# Shaping a minibinder for a Mop domain-containing protein

The target is a Mop domain-containing protein from Neisseriaceae, possibly a single domain of it.

Target sequence: MKSSARNQLAGTVTHIEHSNGSCLVTLASAGGIEIHAQISSFSLKRLKLSVGSPVIAMIKAASVVLATDLAPMTLSAENCLNGTVKRVEQGAVNNVVTLDINNEINLCATITLYSSETLALEPDLPATAVFNANQVMLGVLI

Starting minibinder sequence: SVREWLRGMSREDRRNFLRQILALPRGEPVTVTSGDDSVTIDPNDSDEVDDAIDRMERYLDDGEAFTVKINGKPLMRVPSADADAQ

Computed backbone of the complex, before any changes:
Amino acid sequence: MKSSARNQLAGTVTHIEHSNGSCLVTLASAGGIEIHAQISSFSLKRLKLSVGSPVIAMIKAASVVLATDLAPMTLSAENCLNGTVKRVEQGAVNNVVTLDINNEINLCATITLYSSETLALEPDLPATAVFNANQVMLGVLI
Amino acid sequence: SVREWLRGMSREDRRNFLRQILALPRGEPVTVTSGDDSVTIDPNDSDEVDDAIDRMERYLDDGEAFTVKINGKPLMRVPSADADAQ
Repeated sequence: MKSSARNQLAGTVTHIEHSNGSCLVTLASAGGIEIHAQISSFSLKRLKLSVGSPVIAMIKAASVVLATDLAPMTLSAENCLNGTVKRVEQGAVNNVVTLDINNEINLCATITLYSSETLALEPDLPATAVFNANQVMLGVLI
Repeated sequence: SVREWLRGMSREDRRNFLRQILALPRGEPVTVTSGDDSVTIDPNDSDEVDDAIDRMERYLDDGEAFTVKINGKPLMRVPSADADAQ
């Protein structure tokens, strides 16, 4: 099966914050880049996740917001990853933008043609990928 | 299974994911094992990384099980195609 520009990141669980019915899982991806995933306590138990567990983090490209201003903006989103535009692939309705994060991982975002032009996205320019922890799905690798 | 998931990816996406697996240890040597066949690579050496990815893709194509480890601990287990059929 072919997946659209869906982000699939390998990582290791470094921290699990429990709350009533929900867990905030922190994982370290390549280069120590942190990703935060909010999952149910049921899913945590079903997947048998603990600190040290190797996981896949999956994020839809459509769930990733791109921002081009690096000014000190505070966002409610738990994941803000600074990167450099690697390529922009133009489609009929949307562009797929690939960010390079510290030469360690790539993240793809699907944005409208209008937004791509308005943000003036082109290779080698800085951009920040923004997405909420509840938009991250976790799978197990072992 | 992890095998089915990897086989369902495009070649480009699969190779990018395997590269991430090899980079997780942050420079510590990584071992790829299939049965008696074993290689330990320096993840900072791009030729060794590419060779390890080629090896893992060969194991996938051949239906062979393989495991990626650091310091004896598994990062990823890929079952054989026969084990997936069960």

All structures and binding outcomes described here are computational predictions, and none comes from an assay.

## Helix 2 and the binder's strands

What happens when I70A shortens an isoleucine in the binder's third strand? Predicted binding is far stronger, and this variant becomes the running best.

Neither isoleucine nor alanine has a steady contact with the target here. The differences appear elsewhere: binder R26 gains a hydrogen bond to the backbone of target A30, while binder L24 loses touch with target S29. Removing bulk may let the binder settle differently against the target, but the contacts alone do not explain so large a gain.

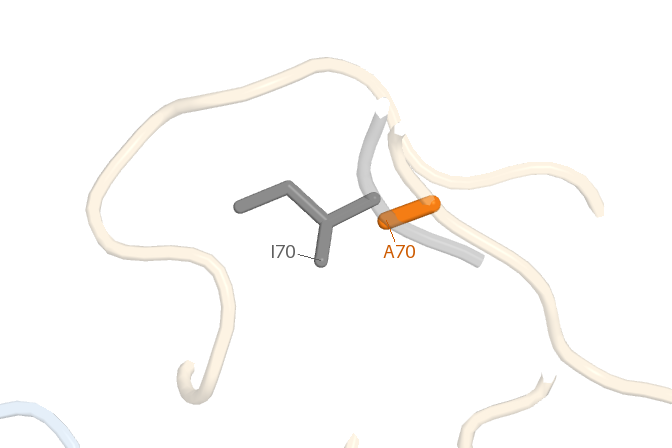
Binder change I70A, with the old side chain gray and the new one orange; target residues, blue in close-ups, are too distant to be drawn here. The close-ups each come from a single predicted structure, whose polar contacts are dashed; a bond that most other predictions lack is treated as absent in the text.

Can the binder take L24M in helix 2 together with R77E in strand 4? The pair is predicted to be tolerated, with no clear gain, so the running best stays as it is.

Binder L24 rests against target A10 and G11, and methionine, also long and hydrophobic, shifts that contact to G11 and T12. Binder position 77 keeps its backbone hydrogen bond with target L141 and its contact with I142. A bond between backbones needs no particular side chain, which may be why the charge reversal passes. Binder W5 meanwhile trades target Q8 for G139.

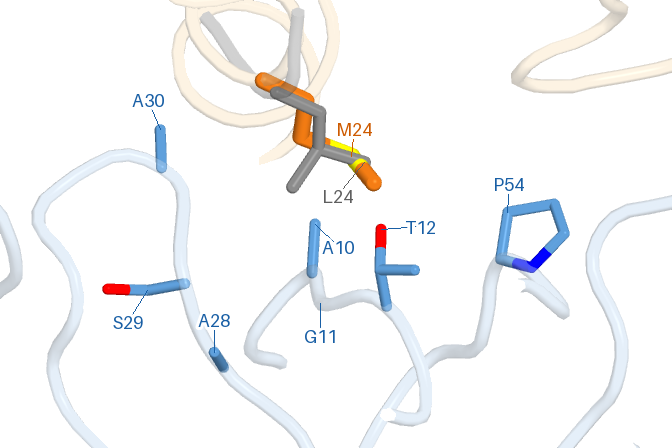
Binder change L24M, shown with target residues including A10, G11 and T12.

What about L24V, accompanied by E4A in the binder's helix 1? The modelled interface deteriorates sharply, and neither change is kept.

Binder position 4 only grazes target M1, before and after. V24 still meets target A10 and G11, but binder R26 loses its hydrogen bond to the A30 backbone and lies against target G31 and G32 instead. Valine is shorter than leucine and branches next to the backbone, which suits a helix less well, so it may disturb the adjoining loop. This step cannot separate its effect from that of E4A.

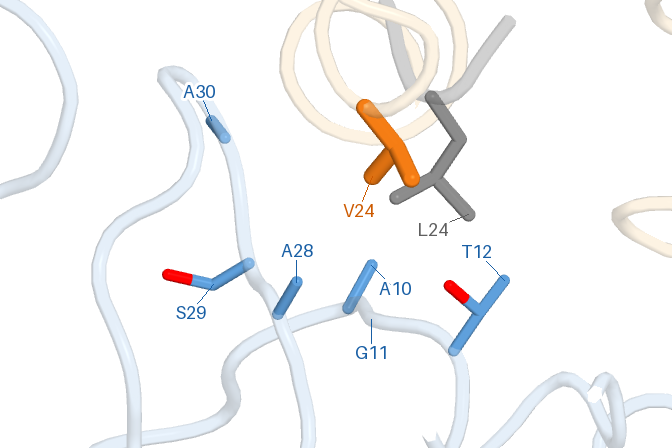
Binder change L24V, shown with target A10 to T12 and A28 to A30.

How does P74N, in the binder's strand 4, affect the complex? Predicted binding is about the same, and the running best keeps its proline.

The proline ring lies against target I142, whereas the polar asparagine only brushes P54 and I142. Binder R77 also loses its side of the packing against I142. Since these losses cost so little, close packing on this target residue seems to be a minor part of the interface.

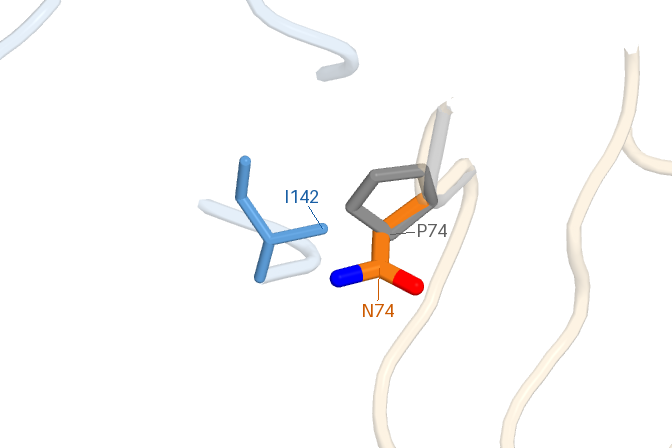
Binder change P74N beside target I142.

Suppose L24V is paired with L75F, in the binder's strand 4: what then? The combination is predicted to destabilize the complex greatly, and it is dropped.

In the running best, binder L24 covers target A10 and G11, while L75 has only glancing contact with target P54, L141 and I142. The variant cannot be placed reliably on the target, so there are no new contacts to read. Both steps containing valine at 24 fare badly, which casts suspicion on it, although the bulky phenylalanine could also contribute.

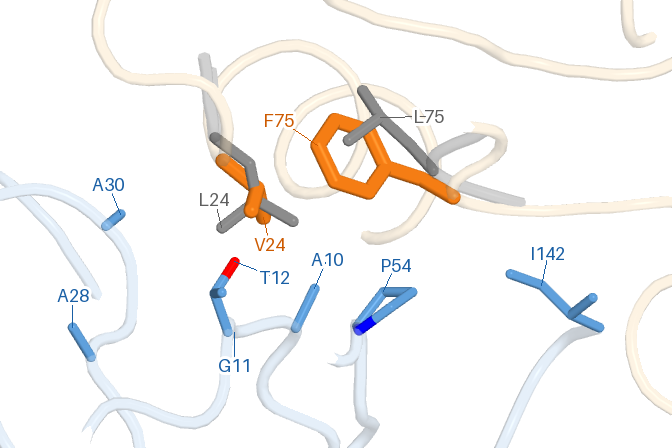
Binder changes L24V and L75F, shown with target residues including A10, G11, P54 and I142.

What does Q20I do, exchanging an amide for a hydrocarbon in the binder's helix 2? It is predicted to be severely damaging, and glutamine stays.

Binder Q20 both leans on target A10 and forms a hydrogen bond to its backbone. Isoleucine's side chain cannot make that bond, and the variant has no dependable modelled binding position. The likely lesson is that exposed target backbone needs a polar partner, even where the neighbouring side chains are hydrophobic.

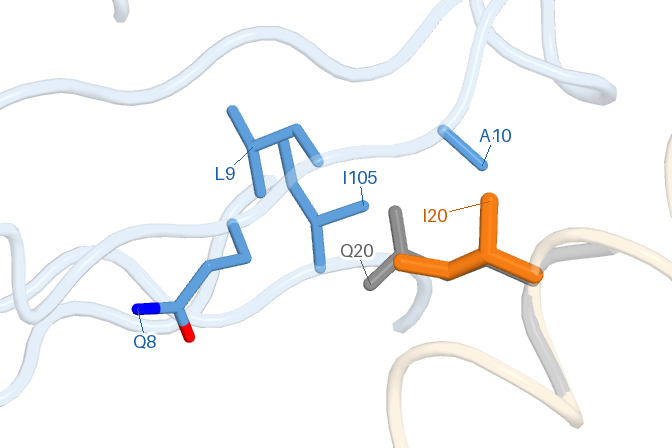
Binder change Q20I, with the variant laid onto the earlier design's pose, beside target Q8, L9, A10 and I105.

Does length matter when E12D shortens an acidic side chain in the binder's helix 2? Predicted binding is essentially unchanged, and the running best stands.

In that design, binder E12 is only just in touch with target R87. Aspartate retains the negative charge but is one carbon shorter and has no lasting contact. Charge pairs exposed to water often contribute little, which would fit this result.

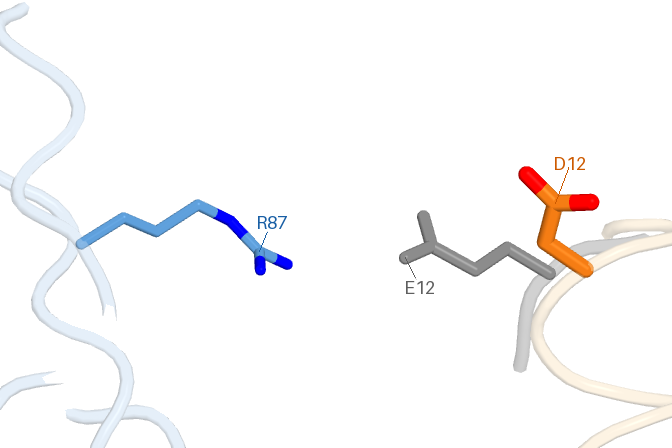
Binder change E12D near target R87.

## The helical face and positions away from it

What follows when W5F in helix 1 and F17L in helix 2 reduce two of the binder's large hydrophobic side chains? The modelled interface improves, and both changes join I70A in the running best.

Binder F5 keeps the tryptophan's contacts with target Q8 and I56 and adds M58. Binder L17 retains target A10 and I56, gives up L9 and L141, and picks up Q8. Nearby, binder I21 moves from target A10 to L141. Smaller side chains that remain hydrophobic may fit together better around target I56, but neither change is tested alone, so the credit belongs to the pair.

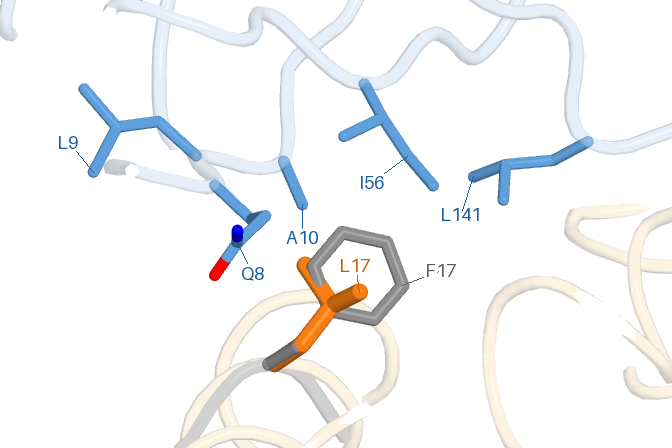
Binder change F17L, shown with target Q8, L9, A10, I56 and L141.

How does the complex respond to E64D in a binder loop plus K69E in strand 3? The pair is predicted to be tolerated without benefit, and it is not carried forward.

Neither position has a steady target contact before or after, which probably explains why even a charge reversal matters little. Binder L17 does lose its contact with target I56, at no evident cost.

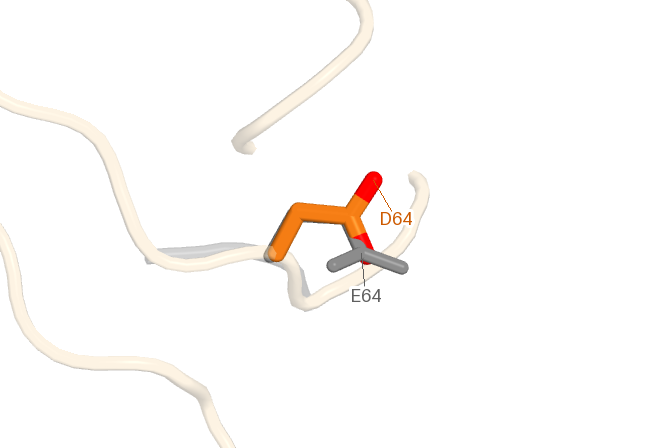
Binder change E64D, with no target residue near enough to be drawn.

And if L24A alone trims the binder's helix 2 leucine to a methyl group? Predicted binding is far weaker, so leucine remains.

Binder L24 reaches target A10 and G11, while alanine makes no steady contact. Those target residues have little side chain to offer, so the binder presumably has to supply the bulk. Alanine is very comfortable in helices, which points to lost reach as the cause. That reading also fits the earlier paired steps, in which the long methionine is tolerated and the shorter valine accompanies large losses.

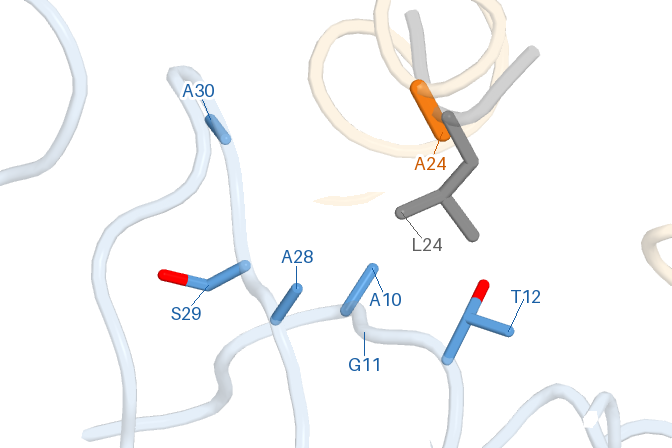
Binder change L24A, shown with target A10 to T12 and A28 to A30.

## Around the target's tail and its A30 loop

What comes of V2A in the binder's helix 1, combined with the loop change E64D? The modelled interface holds about level, and the running best is unchanged.

Alanine at binder position 2 still touches L141 in the target's C-terminal tail, as valine does, and position 64 remains out of steady contact. Binder I21 lets go of target L141, and binder P74 of I142. This side of the interface appears able to absorb small losses of packing.

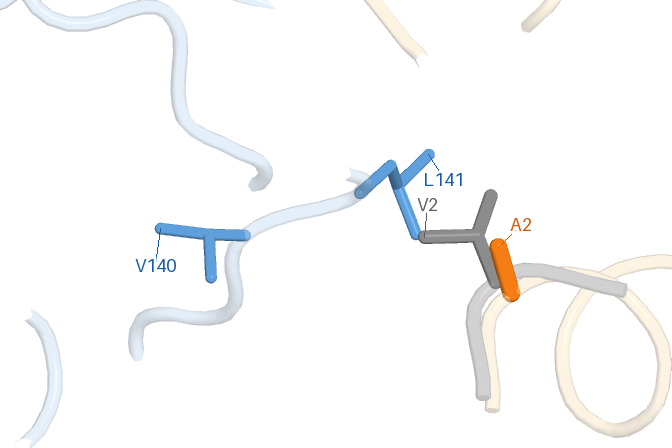
Binder change V2A beside target V140 and L141.

What is the effect of A23V, which adds bulk to the binder's helix 2? It is predicted to destabilize the complex, and alanine is retained.

Binder A23 lightly brushes target A30, yet the larger valine has no steady target contact at all. So faint a lost contact hardly explains the result. Valine's poorer fit to a helix is one possible cause, particularly right beside binder L24.

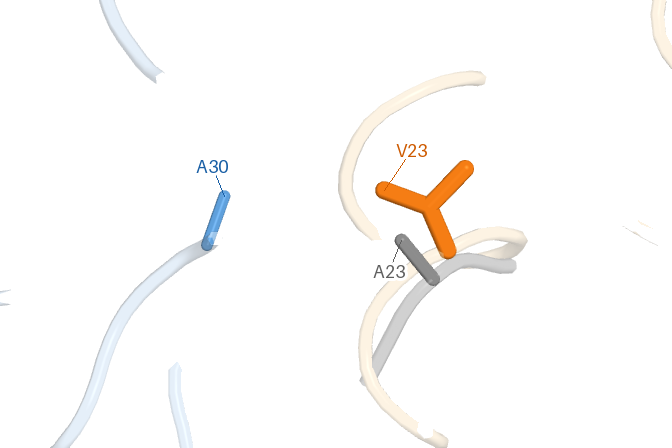
Binder change A23V near target A30.

How does K69E, in the binder's strand 3, fare on its own? Predicted binding stays much the same, and the change is not adopted.

Neither lysine nor glutamate engages the target in a lasting way. This step isolates what the earlier pairing with E64D suggests: the sign of the charge here makes little difference to the prediction.

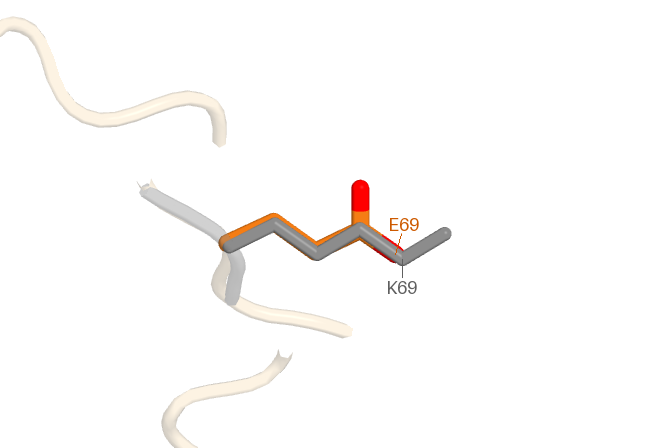
Binder change K69E, with no target residue close enough to appear.

What if M76S puts a small polar side chain into the binder's strand 4? The change is predicted to be damaging, and the running best keeps methionine.

Binder M76 lies against target L141. Serine still touches that residue and even adds a hydrogen bond to its backbone, while binder L17 loses contact with target Q8. A new hydrogen bond need not be a net gain, because both partners must give up bonds to water. Here it probably fails to repay the loss of methionine's larger hydrophobic surface.

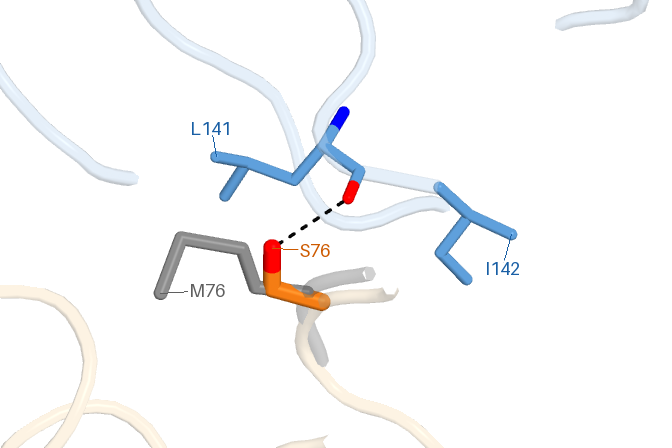
Binder change M76S beside target L141 and I142.

How does V2A behave alongside N16S, in the binder's helix 2? The two are predicted to be tolerated but bring no advantage, so neither is kept.

This time alanine at binder position 2 loses the steady contact that valine has with target L141. Binder position 16 has none as either asparagine or serine. The level outcome suggests that the contact from position 2 is dispensable.

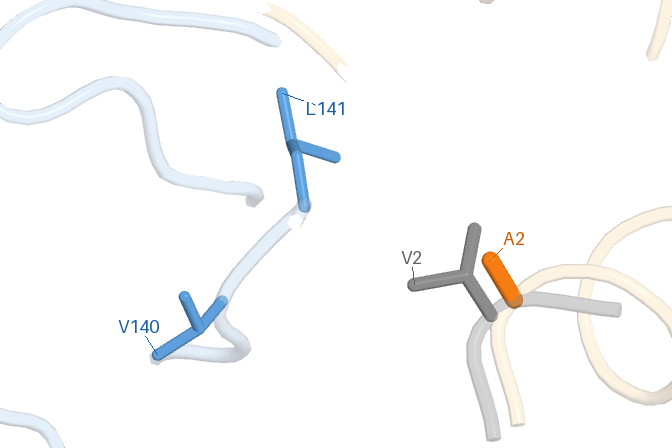
Binder change V2A, shown with target V140 and L141.

And what happens when V2A comes with P79L, in the binder loop after strand 4? Predicted binding is again about equal to that of the running best, which stays in place.

Binder A2 touches target L141 in this model, and binder I21 shifts from L141 to target I56. Position 79 has no steady contact as proline or leucine, so the added hydrophobic side chain apparently finds nothing on the target to cover.

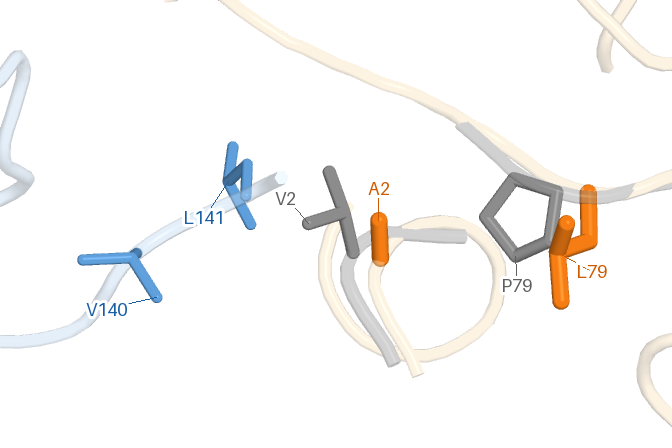
Binder changes V2A and P79L, shown with target V140 and L141.

## The interface as a whole

The overall best design carries I70A, W5F and F17L. Its predicted binding is far stronger than that of the starting design, and its interface is modelled with confidence.

Final sequence: SVREFLRGMSREDRRNLLRQILALPRGEPVTVTSGDDSVTIDPNDSDEVDDAIDRMERYLDDGEAFTVKANGKPLMRVPSADADAQ

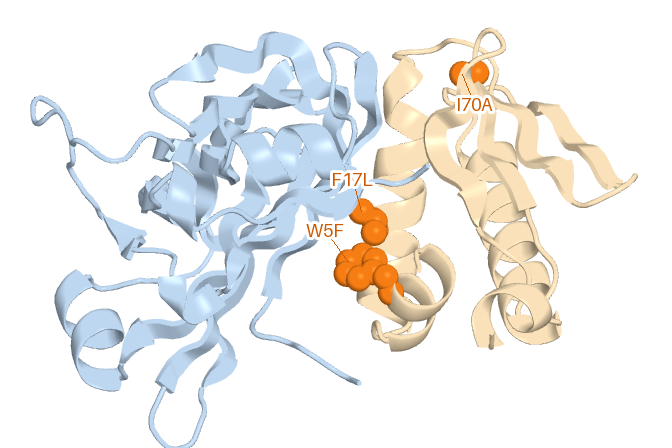
The whole final complex, with the target pale blue, the binder pale orange and the side chains changed by W5F, F17L and I70A as orange spheres.

What, then, does this target want from a binder? The predictions favor a helix laid along target Q8 to G11, offering both a polar partner for the backbone and enough hydrophobic reach. In the final design, binder Q20 forms hydrogen bonds to the backbone of target Q8 and A10, and binder L24 covers A10 and G11, with methionine an apparently acceptable substitute. Just beyond the helix, binder R26 bonds to the backbone of target A30, a contact that arrives with the favored alanine at binder position 70.

Around target I56 and M58, the predictions prefer the binder pair F5 and L17 to the larger originals. At target L141 they favor hydrophobic methionine over serine at binder position 76, with binder I21 and a backbone hydrogen bond from position 77 also holding that residue. Binder E12 forms a salt bridge with target R87 in the final model, though shortening it in an earlier design makes little difference. Binder positions 2, 16, 64, 69, 74, 77 and 79 likewise accept the changes tried.

The predictions argue against replacing binder Q20 with a hydrocarbon, shortening L24, making M76 small and polar, or putting valine at position 23.